Mutating a nanobody against the copper chaperone PCu(A)C

The target is the copper chaperone PCu(A)C from Ahrensia marina.

Target sequence: MSVAEDMIQSGRVQVQSSWARASVGTMRPTAAYMTLQNTGDQPIVVSAIESEISGKISMHQTVVNAEGISTMRPLKSIDLAPGEKFEFAPGNHHIMIMELKKALVKDKKFSLKLVFEDKSEKIVEVPVLGMGARSLGEK

Starting nanobody, numbered sequentially along the chain: QVQLQESGGGLVQPGGSLRLSCAASGSISSAFAVGWYRQAPGKQREPVAISFSDGSPWYAEPVKGRFTISRDNAQNKVYLQMNSLKPEDTAVYYCWLRESIPYEDSWGQGTQVTVSS

The two are predicted to dock like this:
Amino acid sequence: MSVAEDMIQSGRVQVQSSWARASVGTMRPTAAYMTLQNTGDQPIVVSAIESEISGKISMHQTVVNAEGISTMRPLKSIDLAPGEKFEFAPGNHHIMIMELKKALVKDKKFSLKLVFEDKSEKIVEVPVLGMGARSLGEK
Amino acid sequence: QVQLQESGGGLVQPGGSLRLSCAASGSISSAFAVGWYRQAPGKQREPVAISFSDGSPWYAEPVKGRFTISRDNAQNKVYLQMNSLKPEDTAVYYCWLRESIPYEDSWGQGTQVTVSS
């Protein structure tokens, strides 16, 4: 087992079930989703998500007020506790992809780069599903 | 935000046992995770034991086999049974709760555990 990979944060994160919604051209934002798991025994911090296809990507959480109205609030970072599975999913947390340089087209793929607090990086291949998709199994 | 209050800390000899308790002001069954962190003098706060909402536990390597996390969802309490205590376990122990919507952490005020001969 490589000690160097176990020491860097990107080497201790597993990514599952990545997908994104197709966009309407480049004018509107779209969303991507995935599950992150900290497979190590130390906290891990995802400090940013980037991509060559977008000028701005941010992480958001759903917030529901006392009246039951849902809004989204930015997350500056994701602190993954040891063993934690953190889920980006509709109705929960979102990766908002804004300022698209080109449209995200159904049945194509693109890359997201997870940037960690220790400056390590992880590339995630993301399939693009239909605009109305709610899960990886829907098209 | 949920309020958390720890109890059960104290002074104990090496090899001894303590049971920490944490009372929560809100439901722990709906929380994403509950657990215990600790901070020794001059060190950063570190995770010790975590109970996730699916019932799975996580333990830091230095405490595996010695510490057991448990919860009482009906009473909104979290426990940490600490056996075979070592001087290295000396720290302030903090109860911790993470909600998923909104994604926020709550912390207790801490309870001192001192293991000294």

All structures here are computed, and each change in binding reflects a model's judgment of the predicted interface, not a measurement.

The first trial changes Phe52 to Asn in the binder's CDR2. The starting design has no reliable placement on the target, so no contacts can be assigned to the phenylalanine. The variant ranks better and becomes the reference. Asn52 hydrogen bonds to the backbone of the target's Gly83 and Lys85 and rests against Glu84 and Lys85. These residues lie in a strand, and a short amide is well suited to pairing with exposed main-chain groups, which a phenyl ring cannot do. That pairing probably anchors the nanobody.

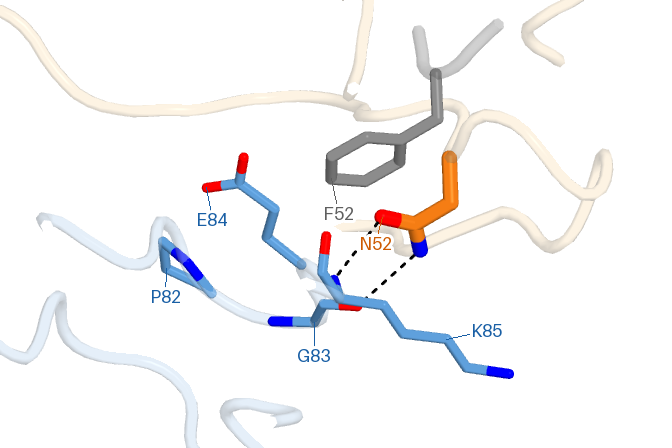
Phe52 to Asn beside target residues Pro82 to Lys85, with the old side chain in gray, the new one in orange and the target in blue. The close-ups each come from a single predicted structure, whose polar contacts are dashed; the text goes by what most predictions agree on, which may be fewer bonds.

The second trial takes Phe32 to Asp in CDR1, where the ring lies against the target's Phe86 and His93. Predicted affinity decreases, and the reference keeps its phenylalanine. The model can no longer place the binder with confidence. Aspartate gives up the aromatic packing and brings a negative charge near the target's Glu84, and either could be responsible.

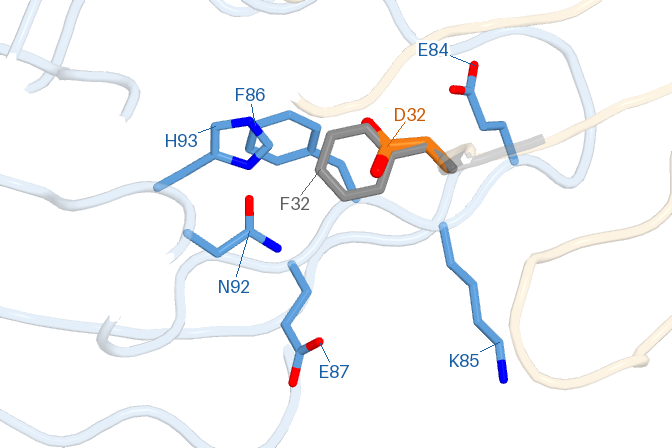
Phe32 to Asp, with target residues including Glu84, Phe86 and His93.

The third trial combines Ile50 to Val in CDR2 with Tyr103 to Gly in CDR3. Ile50 only grazes the target's Ala81 and Pro82. Tyr103 packs against Leu75 and Phe86, hydrogen bonds to the backbone of Asp79, and uses its own backbone to bond with Gln61. The pair is computed to be favorable, and both mutations are carried forward.

The nanobody shifts on the target, leaving Val50 brushing Pro82 and Gly83, and Gly103 without a lasting partner. The binder's Ala33 leaves Glu84, and its Ser100 loses hydrogen bonds to Asn92 and His93. In exchange, framework Pro47 meets the target's Asp41, while in CDR2 Ser56 bonds to Lys85 and Trp58 to the backbone of Thr39. Removing bulk may let the binder settle more fully onto CDR2, though neither mutation can be credited alone.

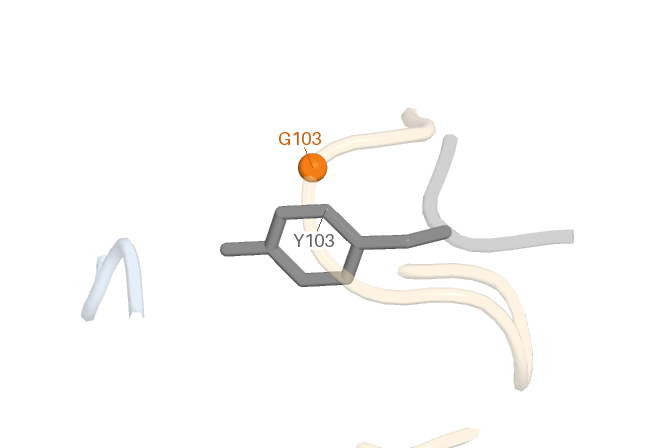
Tyr103 to Gly, with the old binder laid onto the new pose and no target residue near enough to draw.

The fourth trial changes Asn52 to Phe, restoring the original residue in place of the amide that bonds to the target backbone at Gly83 and Lys85. This is predicted to be very damaging, and Asn52 stays. No dependable pose remains, which suggests that the shifted arrangement also relies on those hydrogen bonds.

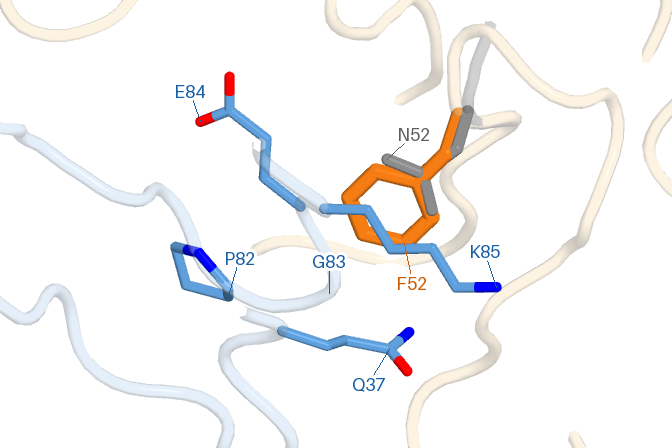
Asn52 to Phe, overlaid on the reference pose near the target's Gln37 and Pro82 to Lys85.

In the fifth trial the mutation is Trp96 to Phe, at the base of CDR3, where the indole packs on the target's Ala81. The variant ranks far worse and is dropped. Its position on the target becomes uncertain. Such a modest contact hardly explains the size of the loss, but the larger ring may fill space that phenylalanine cannot, or help support the binder's own CDR3.

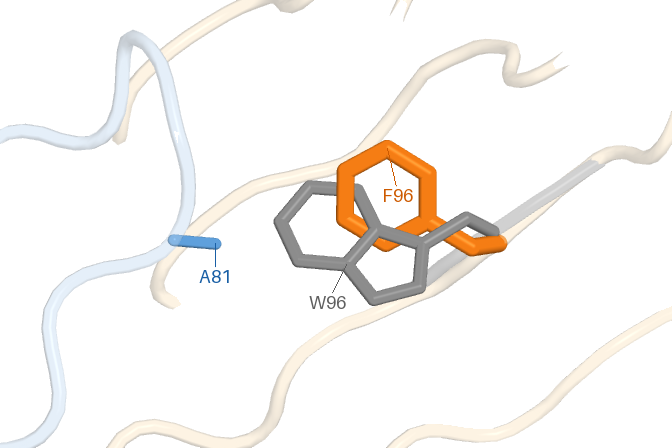
Trp96 to Phe, overlaid on the reference pose next to the target's Ala81.

The sixth trial, Asn52 to Gly, removes the side chain that lies along the target's Glu84 and Lys85 and bonds to the strand. It is expected to reduce affinity sharply, so the reference stands. Again the model finds no convincing placement. Glycine has no side chain to clash, so excess bulk cannot be the whole story at this position, and the amide itself seems to be needed.

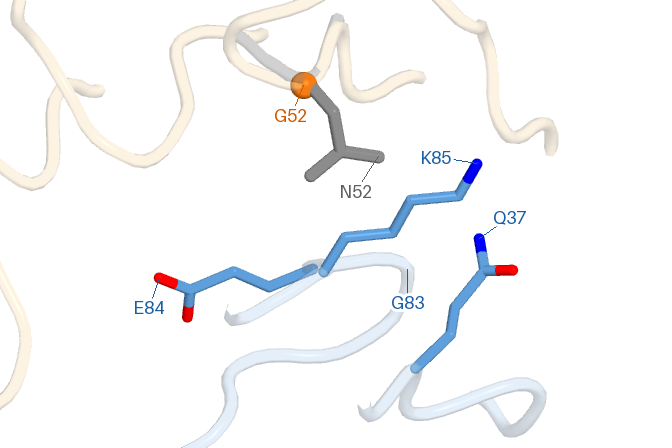
Asn52 to Gly, overlaid on the reference pose with the target's Gln37, Gly83, Glu84 and Lys85.

The seventh trial pairs Phe32 to Trp with Asn52 to Arg. In the current pose Phe32 touches the target's His93, and Asn52 holds the backbone of Gly83 and Lys85. Predicted affinity decreases steeply, and neither mutation is kept. The binder has no well-defined pose. Arginine can donate hydrogen bonds, but it is much longer than asparagine and would put a positive charge beside Lys85. Since losing Asn52 could account for the result, little is learned about tryptophan at 32.

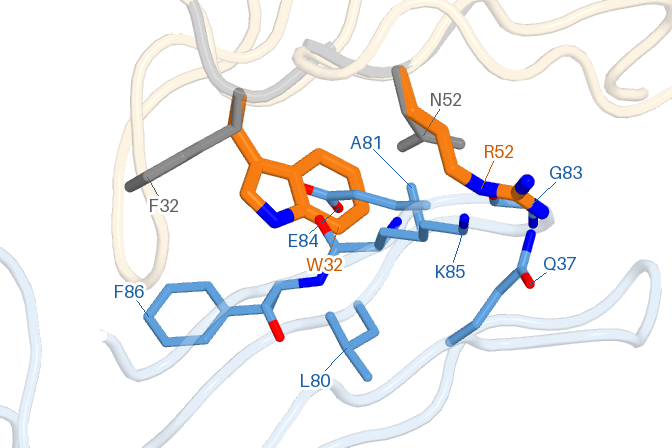
Phe32 to Trp and Asn52 to Arg, overlaid on the reference pose near target residues including Gly83 to Phe86.

The eighth trial changes Ser100 to Val in CDR3. This serine has had no persistent contact with the target since the pose shifted. The mutation is computed to be strongly unfavorable, and serine is retained. The binder loses its defined placement, for reasons the contacts do not reveal. A branched, nonpolar side chain might alter the shape of the loop.

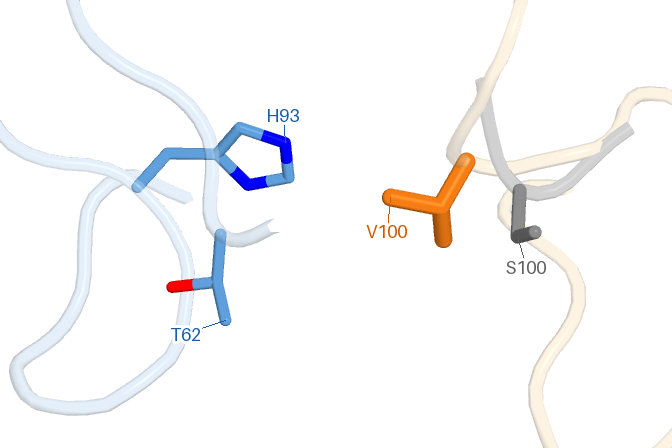
Ser100 to Val, with the target's Thr62 and His93.

The ninth trial puts Asn52 to Tyr to the test, exchanging the amide at the target's Gly83 and Lys85 for a phenol. It ranks far below the reference and is set aside. No trustworthy complex is predicted. Tyrosine has a hydrogen-bonding group, but at the far end of a rigid ring, presumably out of position for the backbone that asparagine reaches.

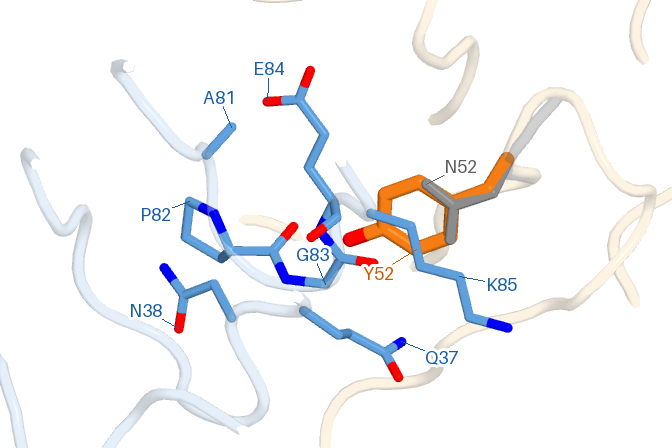
Asn52 to Tyr, overlaid on the reference pose with the target's Gln37, Asn38 and Ala81 to Lys85.

The tenth trial changes Asp105 to Gln in CDR3, another residue without a stable partner on the target. This is expected to enhance affinity, and the variant becomes the reference. Gln105 makes no steady contact either, but the binder's Trp96 now also packs on the target's Glu84, and its Ile101 on Ile78. The effect appears indirect. Removing a negative charge may ease the approach to a patch containing Asp79 and Glu84, or let CDR3 settle differently.

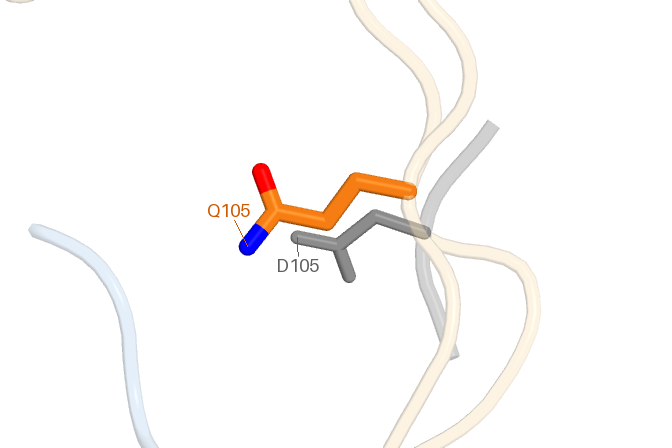
Asp105 to Gln, with no target residue close enough to be shown.

The eleventh trial applies Asn52 to Phe with Gln105 in place. The asparagine is still bonded to the target backbone at Gly83 and Lys85. The mutation is predicted to be highly damaging and is discarded. With the pose again unresolved, the added CDR3 packing apparently cannot stand in for the CDR2 anchor.

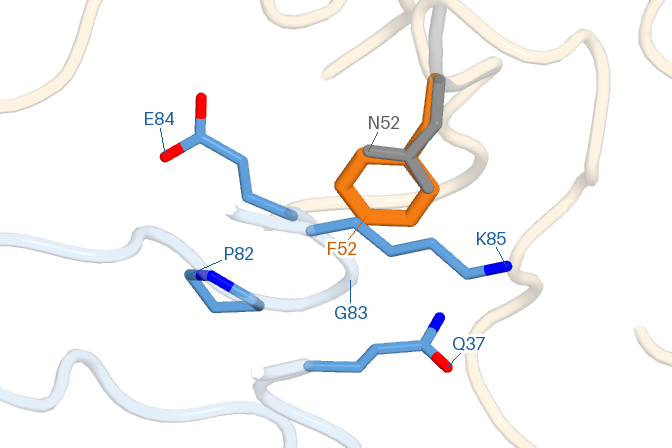
Asn52 to Phe, overlaid on the reference pose beside the target's Gln37 and Pro82 to Lys85.

The twelfth trial is Phe32 to Arg, in a reference where the ring contacts the target's Phe86 and His93. Predicted affinity increases, and Arg32 is carried forward. The arginine lies against Phe86 and Glu84 and forms a salt bridge with the glutamate. Its long side chain seems to preserve some of the ring's packing while adding a complementary charge, which fits the poor ranking of aspartate here. The gain comes even though the binder's Arg98 loses a hydrogen bond to the backbone of Asp79 and its Ile101 leaves Ile78 and Phe86.

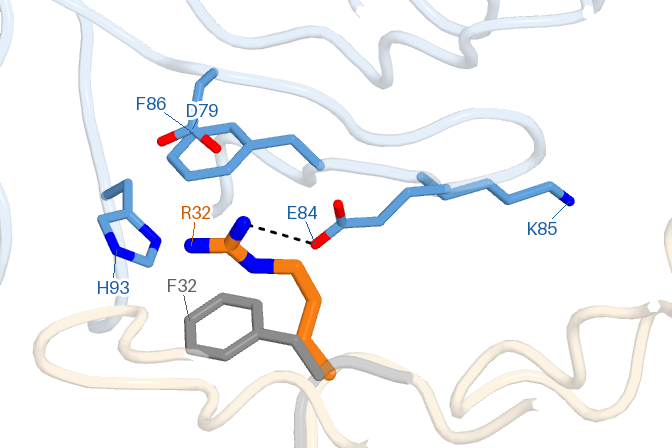
Phe32 to Arg, with the target's Asp79, Glu84, Lys85, Phe86 and His93.

The thirteenth trial makes the Asn52 to Phe mutation alongside Arg32, removing the same backbone bonds to the target's Gly83 and Lys85. The variant ranks much worse, leaving the reference unchanged. The model cannot settle on a pose, so the new salt bridge does not seem to make the asparagine dispensable.

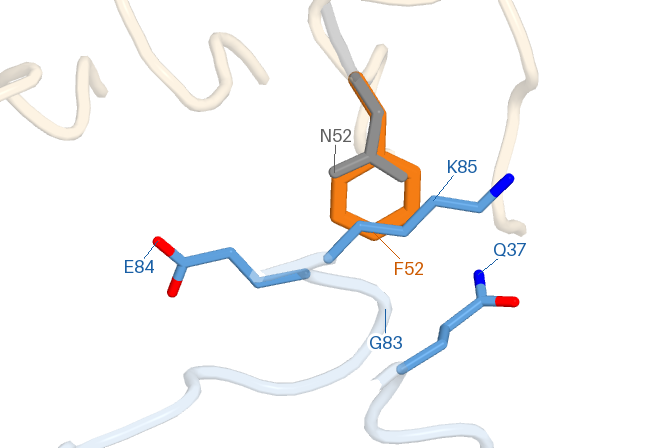
Asn52 to Phe, overlaid on the reference pose with the target's Gln37 and Gly83 to Lys85.

The fourteenth trial joins Arg32 to Tyr with Asn52 to Ile. Arg32 pairs with the target's Glu84 and packs on Phe86, while Asn52 bonds to the neighboring backbone. The combination is computed to be very unfavorable and is not adopted. No reliable placement survives. Tyrosine lacks the charge for the salt bridge, and isoleucine, though near asparagine in size, has no polar group to offer the strand. Their shares of the loss cannot be separated.

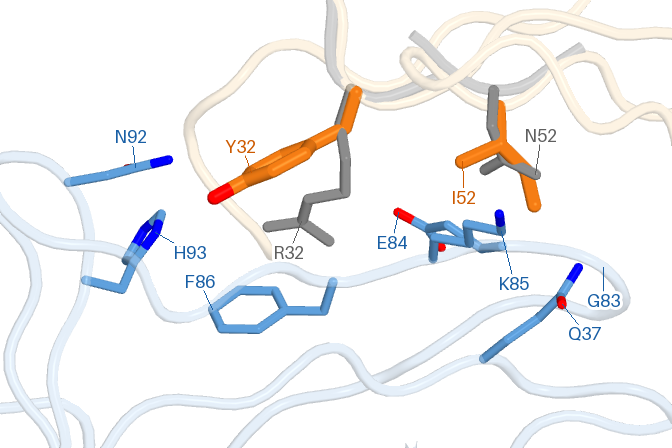
Arg32 to Tyr and Asn52 to Ile, overlaid on the reference pose with target residues including Gly83 to Phe86 and His93.

The fifteenth trial changes Arg98 to Tyr in CDR3. The arginine forms salt bridges with the target's Asp79 and Glu84 and also lies against Glu84. The mutation is expected to reduce affinity, so Arg98 remains. The binder stays docked, with Tyr98 bonding to the backbone of Asp79 and packing on Ala81 and Glu84. The binder's Arg32 also bonds to the Asp79 backbone, and the backbone of its Ser100 to Gln61, but in CDR2 Asp54 stops packing on Lys85 and Trp58 leaves Pro82. The new neutral contacts probably do not repay the lost charge pairing and the looser CDR2.

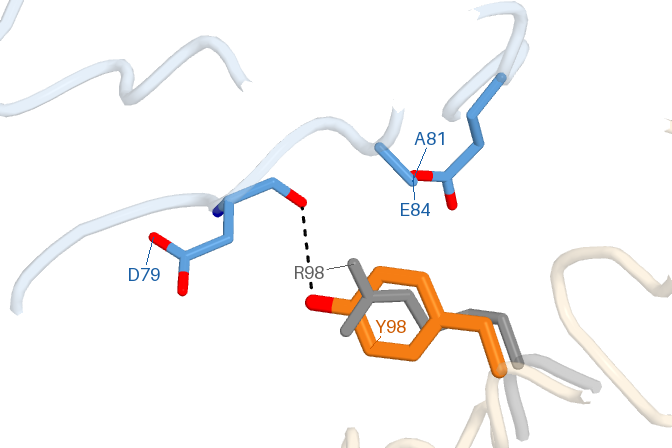
Arg98 to Tyr, with the target's Asp79, Ala81 and Glu84.

The sixteenth trial combines Val50 to Met and Trp58 to Lys, both in CDR2. Val50 just skims the target's Pro82 and Gly83, whereas Trp58 covers Asp41, Pro82 and Gly83 and hydrogen bonds to the backbone of Thr39. Predicted affinity decreases greatly, and both mutations are dropped. The docking is no longer well defined. A flexible lysine is unlikely to replace the broad indole surface, even with Asp41 nearby, but methionine may also crowd the interface, and the trial does not distinguish the two.

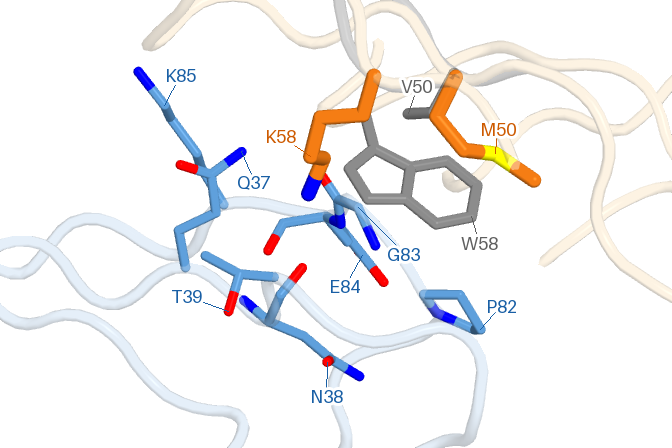
Val50 to Met and Trp58 to Lys, overlaid on the reference pose with the target's Gln37 to Thr39 and Pro82 to Lys85.

The seventeenth trial pairs Asn52 to His with Asp54 to Asn in CDR2. Asn52 bonds to the target backbone at Gly83 and Lys85, and Asp54 packs against Lys85 and forms a salt bridge with it. The variant ranks far worse and is not kept. It does retain a pose, in which His52 touches Lys85 without the backbone bonds and Asn54 only grazes it. The binder's Ser56 and Trp58 also lose their hydrogen bonds to Lys85 and Thr39. These seemingly mild mutations appear to loosen the polar network of CDR2, though the blame cannot be assigned to one of them.

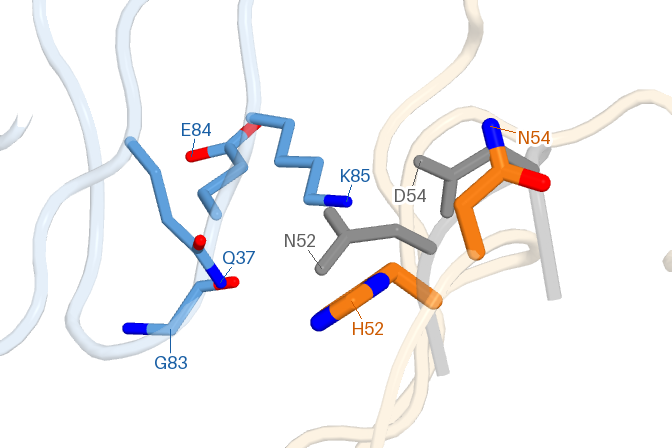
Asn52 to His and Asp54 to Asn, with the target's Gln37, Gly83, Glu84 and Lys85.

The best design overall is the reference from the twelfth trial, carrying Phe32 to Arg, Ile50 to Val, Phe52 to Asn, Tyr103 to Gly and Asp105 to Gln. It ranks far better than the start, and its interface is predicted with confidence.

Final sequence: QVQLQESGGGLVQPGGSLRLSCAASGSISSARAVGWYRQAPGKQREPVAVSNSDGSPWYAEPVKGRFTISRDNAQNKVYLQMNSLKPEDTAVYYCWLRESIPGEQSWGQGTQVTVSS

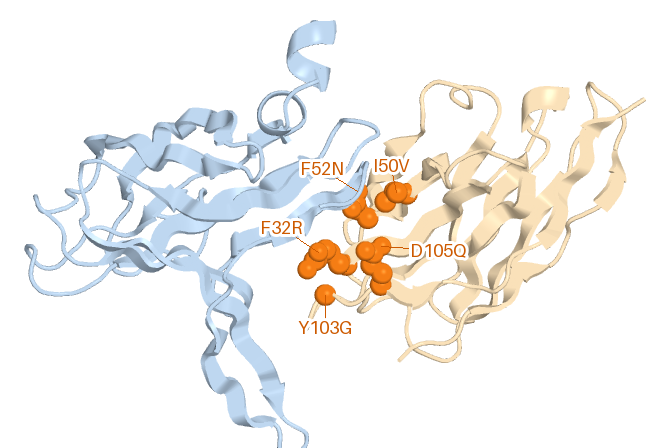
The whole final complex, with the target in pale blue, the binder in pale orange and the side chains that differ from the start as orange spheres.

The predictions favor a binder that reads the target's stretch from Asp79 to Phe86 through both its backbone and its charges. The clearest preference is for asparagine at binder position 52, bonding to the main chain of Gly83 and Lys85. Around it, the favored design meets the target's Glu84 with Arg32 and Arg98, the latter also reaching Asp79, and meets Lys85 with the acidic Asp54 and the hydroxyl of Ser56. Trp58 and Trp96 supply broad surfaces against Pro82 and Ala81 respectively, with Trp58 also bonding to Thr39 and framework Pro47 resting on Pro82. Small residues at 50 and 103 are favored as a pair, and neutral glutamine is preferred to aspartate at 105.

The predictions argue against aromatic rings or glycine at 52, an acid at 32, a smaller ring at 96 and trading the charge at 98 for tyrosine. They also disfavor valine at 100, a reminder that a loop residue with no steady target contact is not necessarily free to change.